Client: The target is the STAS domain-containing protein from an Anaerolineae bacterium.

Target sequence: MPINIERLEPGIFRAECIGQLTIEDILARMREITALAEKSGDANWVLLADLTQSNKIPFDMKTLTNSANAAKSAAGYIFVNAPYVGQVIGNMLDKLSAKKFSFADSMEDGLAQAHGILAEFVSTNQ

Starting binder: DEEDEEIAEKILEILEDMKKEMKEQIKFMSKNGGGGASAAIKILRKMFKVLTKIIKALKAGKIDEAYDLINELLELLQ

Folding the sequences together gives this model.
């Protein structure tokens, strides 16, 4: 599968993004994460989108923004090892959506950011 | 409308910076590139033209047109 979901910790998911990504795959994986979070009892979560092996990232800013906002339990999104085009898309999503989008150069840095984002989201939205 | 203007303002800053960087890159490659650089310069000039159209569409409040053009630009980047 081009996007593989793993729950790393309570409230923290990793999406391993491989090859040419599609809007349909992204939406399907957003639904998968939401379902896993509910099943696991994660009231809020952060997604680490690992773009190390990505080749093509689709652009549909309206759909991506709506999907990010619709995930009410999502505290934020971190693009790990994003190529330039991923950085452009992520910056636009950060400006346009109600959710935080940020960047990390490693999974270790991404995990540290995820903890901070999750804590801040819970304290701000309670 | 007001929502479209806010969206345009948020995106324009990103795109104006990208336009500035592309102009500088084209200038450097035009002065420093050999024959191999001409293909890369041609692509950058095409991207610059698309980027200019995006900025024009955003300033005119034509948000849906701008999104279609941004998709075209991002395809050229990939």
């Amino acid at each position: 599968m081009p996007i593989n979901i793993e729950r790393l910790e309570p409230g923290i998911f990793r999406a391993e993004c491989i090859g040419q990504l599609t809007i349909e795959d992204i939406l399907a994986r957003m639904r998968e994460i939401t379902a896993l979070a509910e099943k696991s009892g994660d009231a809020n979560w952060v997604l680490l989108a690992d773009l190390t092996q990505s080749n093509k990232i689709p652009f549909d800013m309206k759909t991506l923004t709506n999907s990010a906002n619709a995930a009410k339990s999502a505290a934020g999104y971190i693009f790990v090892n994003a190529p330039y085009v991923g950085q452009v898309i992520g910056n636009m999503l950060d400006k346009l959506s109600a959710k935080k989008f940020s960047f990390a150069d490693s999974m270790e840095d991404g995990l540290a950011q995820a903890h901070g984002i999750l804590a801040e989201f819970v304290s701000t939205n309670q | 409308d007001e929502e479209d203007e806010e969206i345009a303002e948020k995106i324009l800053e990103i795109l104006e910076d990208m336009k500035k960087e592309m102009k500088e890159q084209i200038k450097f490659m035009s002065k420093n590139g050999g024959g191999g650089a001409s293909a890369a310069i041609k692509i950058l000039r095409k991207m610059f033209k698309v980027l200019t159209k995006i900025i024009k569409a955003l300033k005119a409040g034509k948000i849906d047109e701008a999104y279609d053009l941004i998709n075209e630009l991002l395809e050229l980047l990939q």

Consultant: The structures and effects discussed here are a model's predictions, plausible but unconfirmed by experiment.

Client: What do I7->Y and I14->K, in the binder's first helix, do together?

Consultant: Predicted affinity falls. In the parent, I7 rests on target L96, and I14 on target N91, M92 and K95. The mutant has no reliable placement. A bulky ring or a partly buried charge may be responsible, but neither is isolated.

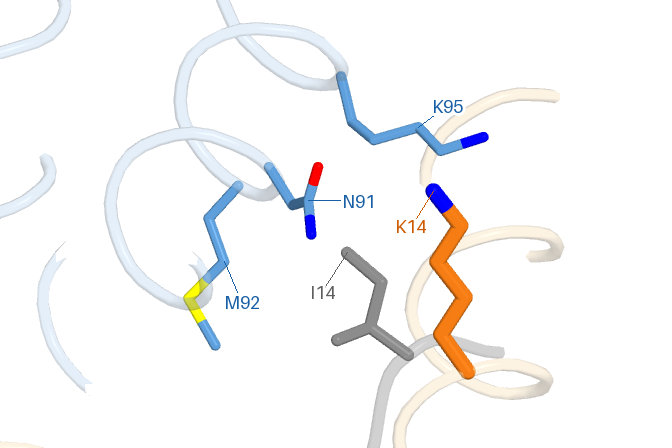
I14->K overlaid on the parent's pose near target N91, M92 and K95, with the old side chain gray, the new orange and target residues blue. Only one of the repeated predictions is pictured each time, with dashes for its possible hydrogen bonds; the text follows the consensus of the predictions, so the two can differ.

Client: And Y67->I with N71->S, in the third helix?

Consultant: This mutant comes out behind in the prediction. The parent's Y67 meets target M61, and its N71 meets target F59. Smaller side chains may cover this hydrophobic patch poorly, though the mutant's pose is too uncertain to tell.

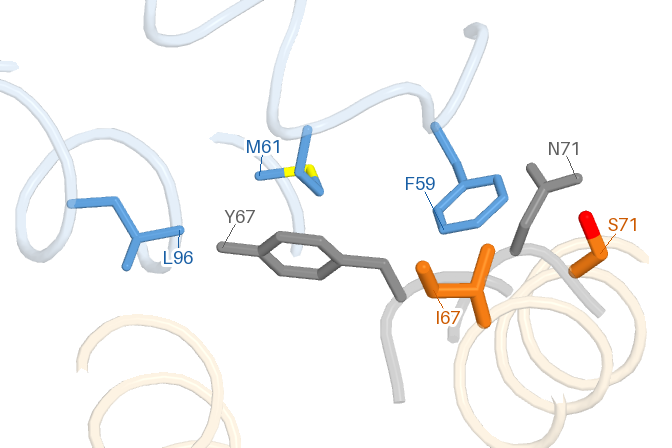
Y67->I and N71->S with target F59, M61 and L96.

Client: What about Y67->A alone?

Consultant: It is predicted to be damaging. Alanine removes the ring that lies against target M61, and no dependable pose emerges, suggesting that the ring helps seat the binder.

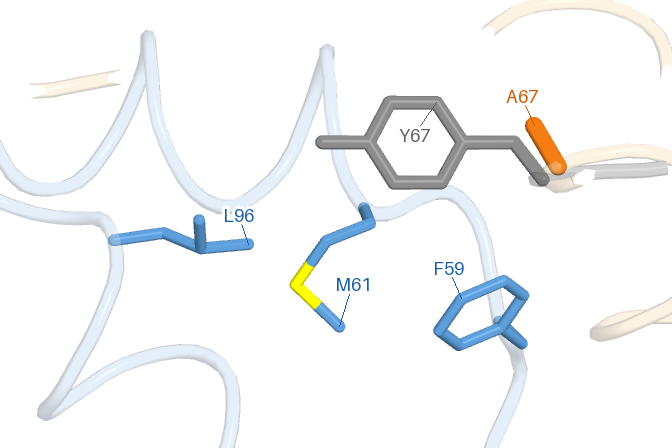
Y67->A overlaid on the parent's pose, with target F59, M61 and L96.

Client: How does E21->H fare in the first helix?

Consultant: Predicted affinity rises sharply, and this mutant becomes the parent. E21 only grazes target Y84 and H21 holds no stable contact, so direct contacts don't explain the gain. Elsewhere, binder E13 gains a salt bridge to target K95, M18 reaches target Y84, and Y67 replaces N71 against target F59. The binder may settle differently overall.

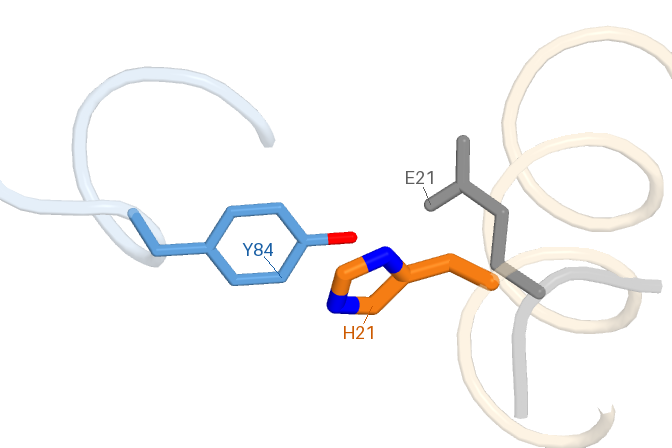
E21->H with target Y84.

Client: What does Y67->W do on that parent?

Consultant: The predicted effect is negative. Tyrosine touches target F59, M61 and K62; tryptophan keeps M61 but trades the others for L96. Binder E13 also loses its salt bridge. The larger ring seems to fit less well.

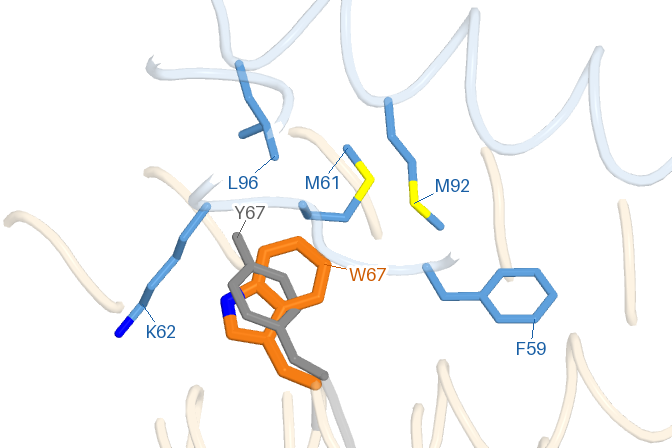
Y67->W with target F59, M61, K62, M92 and L96.

Client: And I11->L with M18->V, in the first helix?

Consultant: The pair comes out ahead in the prediction and joins H21 in the parent. L11 keeps target L96 and adds M92, while V18 keeps target V88 but gives up Y84. Leucine's shape may suit this hydrophobic surface better, though either mutation could account for the gain.

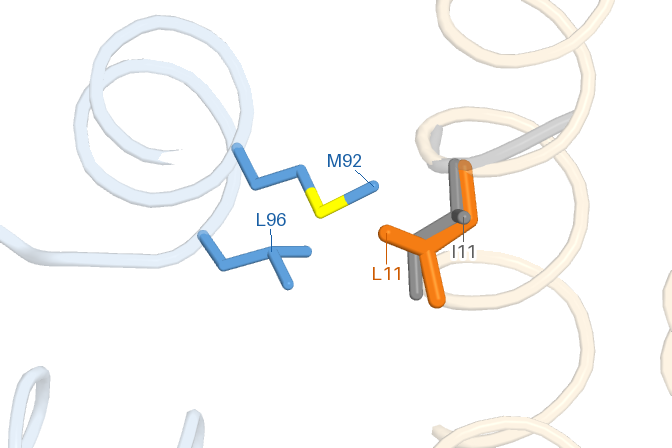
I11->L with target M92 and L96.

Client: What happens with Y67->Q and N71->T?

Consultant: Predicted affinity falls steeply. Q67 hydrogen-bonds to target D60 and keeps M61, but lacks tyrosine's contacts with F59 and K62. T71 hydrogen-bonds to the backbone of target F59, a residue N71 only brushes. The new polar bonds apparently cannot replace aromatic packing.

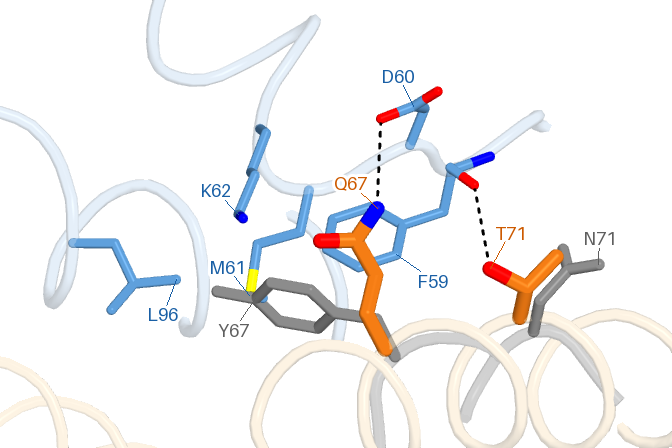
Y67->Q and N71->T with target F59, D60, M61, K62 and L96.

Client: How about I14->M?

Consultant: It is predicted to be very damaging. Isoleucine nestles against target N91, M92 and K95, whereas the mutant cannot be placed with confidence. Methionine is also hydrophobic, so isoleucine's compact, branched shape probably matters.

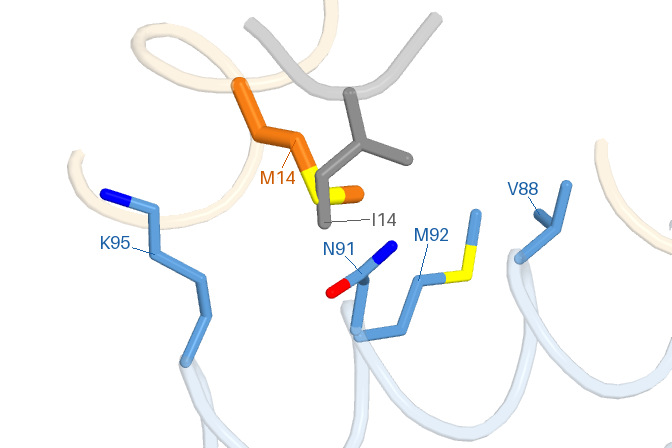
I14->M with target V88, N91, M92 and K95.

Client: And N71->F?

Consultant: The mutant comes out behind in the prediction. Phenylalanine presses against target F59, which asparagine hardly reaches. That looks favorable, so the contacts leave the loss unexplained.

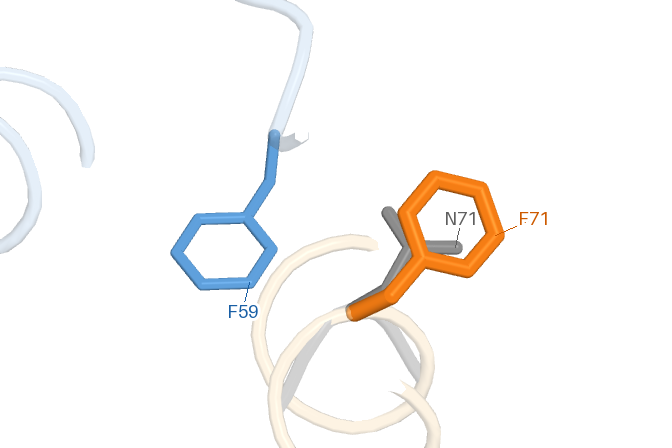
N71->F with target F59.

Client: What does D17->E do in the first helix?

Consultant: It is predicted to be tolerated, without benefit, so the parent stays. Either acidic side chain only skims target Y84. The salt bridge from binder E13 to target K95 disappears, which suggests it is dispensable.

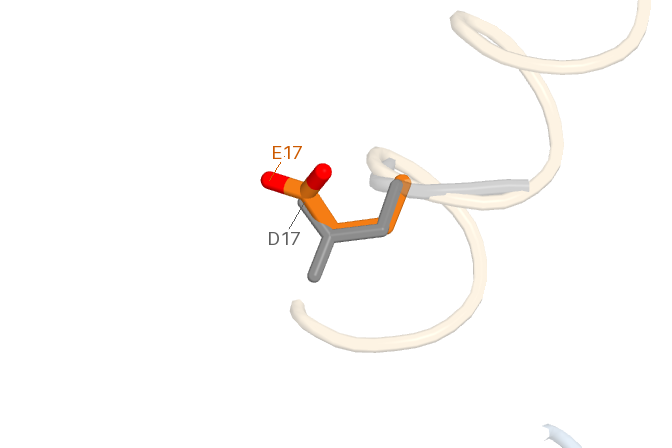
D17->E, with no target residue close enough to draw.

Client: And I70->T, in the third helix?

Consultant: The predicted effect is strongly negative. Isoleucine spans target F59 and M92, while threonine retains only M92. Binder Y67 also loses target F59, and binder L74 loses target I89. A smaller, polar side chain here seems to loosen the surrounding hydrophobic cluster.

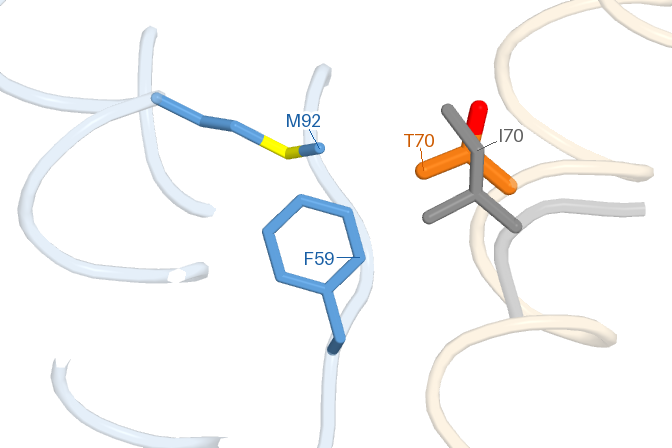
I70->T with target F59 and M92.

Client: What about L11->F with D17->S?

Consultant: This mutant comes out far behind in the prediction. F11 adds target K95 to leucine's M92 and L96, and position 17 stays peripheral. However, binder K10 loses target L96, Y67 loses target F59, and E13 loses its salt bridge. The ring may crowd the interface, though serine could also weaken the helix.

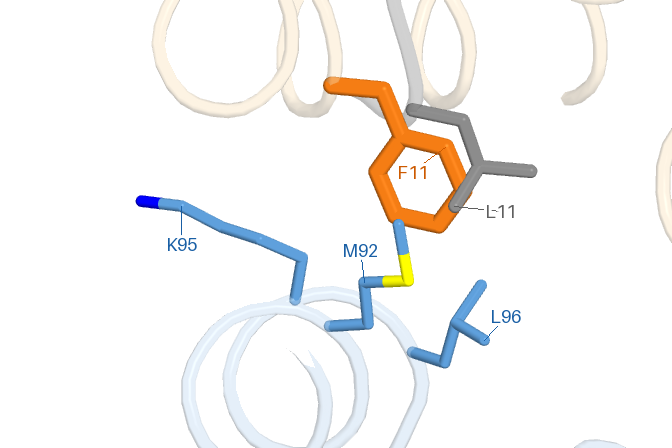
L11->F with target M92, K95 and L96.

Client: How do K10->D and D17->K fare?

Consultant: Predicted affinity falls. In the first helix, K10 lies along target K95 and L96 and hydrogen-bonds to the K95 backbone. The shorter aspartate keeps only the packing against K95. Position 17 still scarcely reaches target Y84.

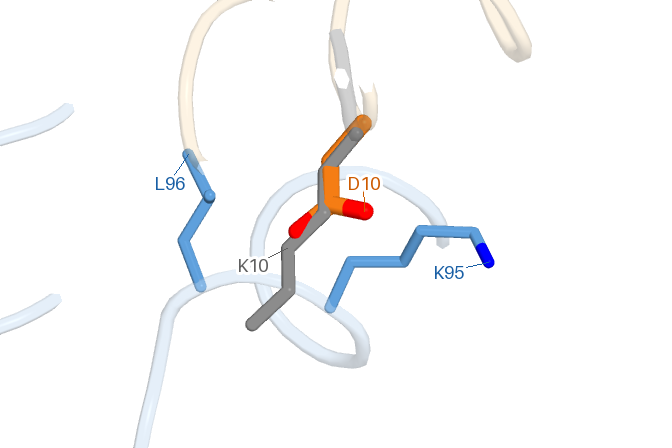
K10->D with target K95 and L96.

Client: And K10->D paired with K27->A?

Consultant: The predicted effect is again negative. D10 gives up the same contacts, while position 27, further along that helix, has no lasting target contact either way. The shared K10->D is the likely cause, although it never appears alone.

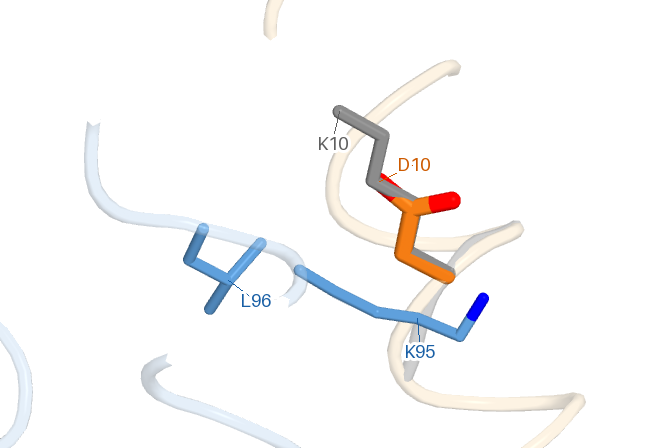
K10->D beside target K95 and L96.

Client: What about S38->K, in the second helix, with N71->D?

Consultant: Predicted affinity is essentially unchanged, and the parent is kept. Neither residue at position 38 engages the target steadily. D71 sits more firmly against target F59 than asparagine does, with no evident reward.

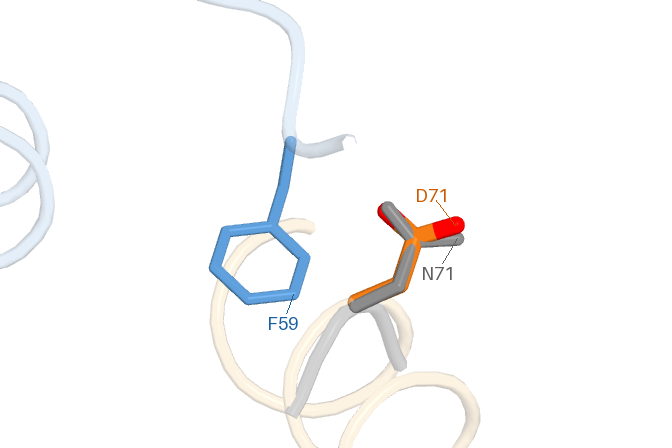
N71->D with target F59.

Client: What does I7->F do?

Consultant: Predicted affinity falls a long way. Isoleucine leans on target L96, and with phenylalanine no trustworthy pose emerges. Together with the earlier tyrosine mutant, this suggests that an aromatic ring fits poorly here.

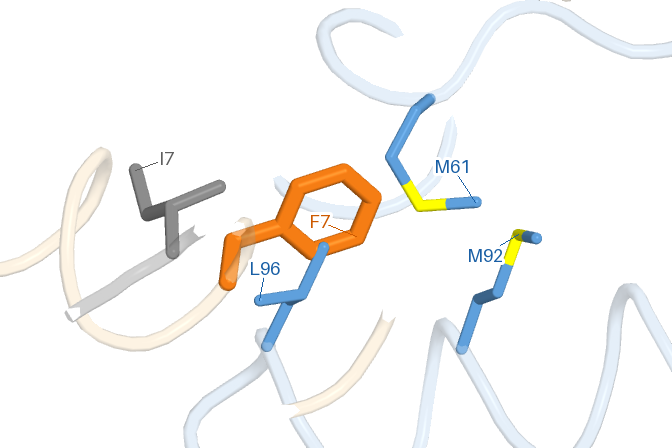
I7->F overlaid on the parent's pose, with target M61, M92 and L96.

Client: And L77->Q, in the third helix?

Consultant: It is predicted to be highly damaging. Both side chains touch target V85, so the contacts alone don't explain it. Plausibly, a polar amide pays to shed water against valine and gets no hydrogen bond in return.

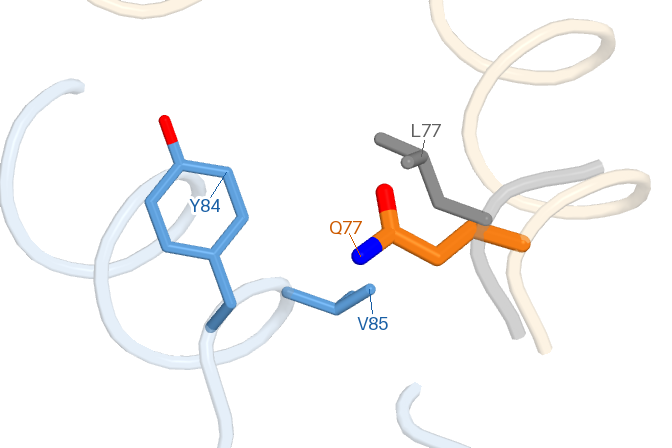
L77->Q with target Y84 and V85.

Client: How about Q78->G, at the binder's tail?

Consultant: It comes out level in the prediction and is not carried forward. Glutamine touches target K56 and V85 and hydrogen-bonds to the I57 backbone. Glycine merely brushes V85, and binder L77 loses its packing there too. These contacts may count for little at a flexible chain end, so L77->Q may reflect added polarity more than lost packing.

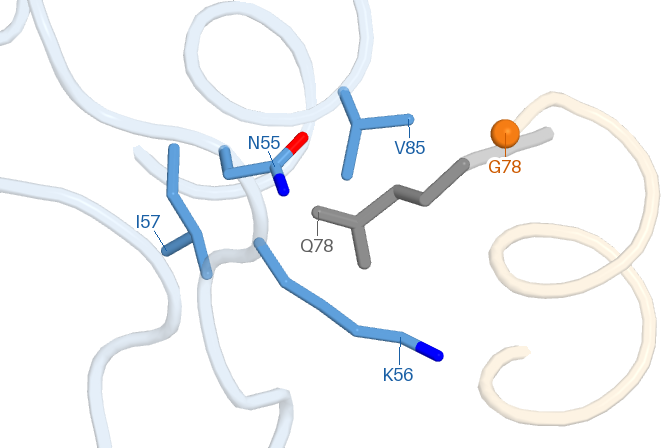
Q78->G with target N55, K56, I57 and V85.

Client: Which design is best overall?

Consultant: The one carrying I11->L, M18->V and E21->H, which comes out far ahead of the start in the prediction. Its interface is modelled with confidence, and in that model H21 does rest on target Y84, while binder D64 forms a salt bridge with target K62.

Final binder: DEEDEEIAEKLLEILEDVKKHMKEQIKFMSKNGGGGASAAIKILRKMFKVLTKIIKALKAGKIDEAYDLINELLELLQ

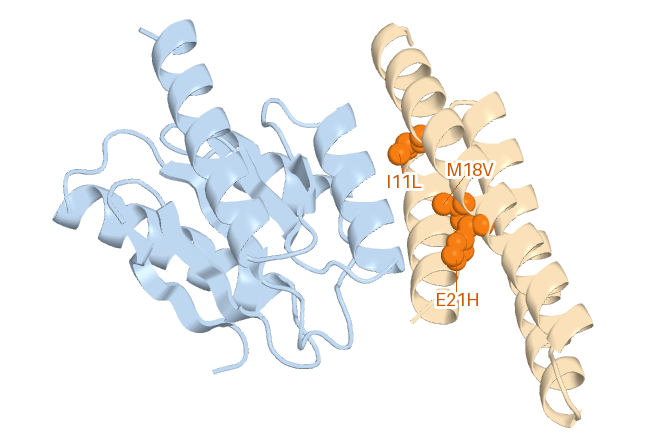
The final complex, with the target pale blue, the binder pale orange and the mutated side chains as orange spheres.

Client: So what does this target want from a binder?

Consultant: The predictions favor closely fitted hydrophobic side chains over target F59, M61, V85, V88, I89, M92 and L96. The binder's first helix supplies aliphatic I7, L11, I14 and V18, with lysine at 10 reaching the target backbone and histidine preferred to glutamate at 21. Its third helix supplies tyrosine at 67 and nonpolar I70, L74 and L77, though L74's role rests on contacts alone.

They argue against aromatic rings at binder positions 7, 71 and probably 11, methionine at 14, polar replacements at 70 and 77, and exchanging Y67 for something smaller or larger. Positions 17, 38 and 78 appear more forgiving. An added contact or hydrogen bond does not by itself raise predicted affinity; preserving the hydrophobic fit seems to matter more.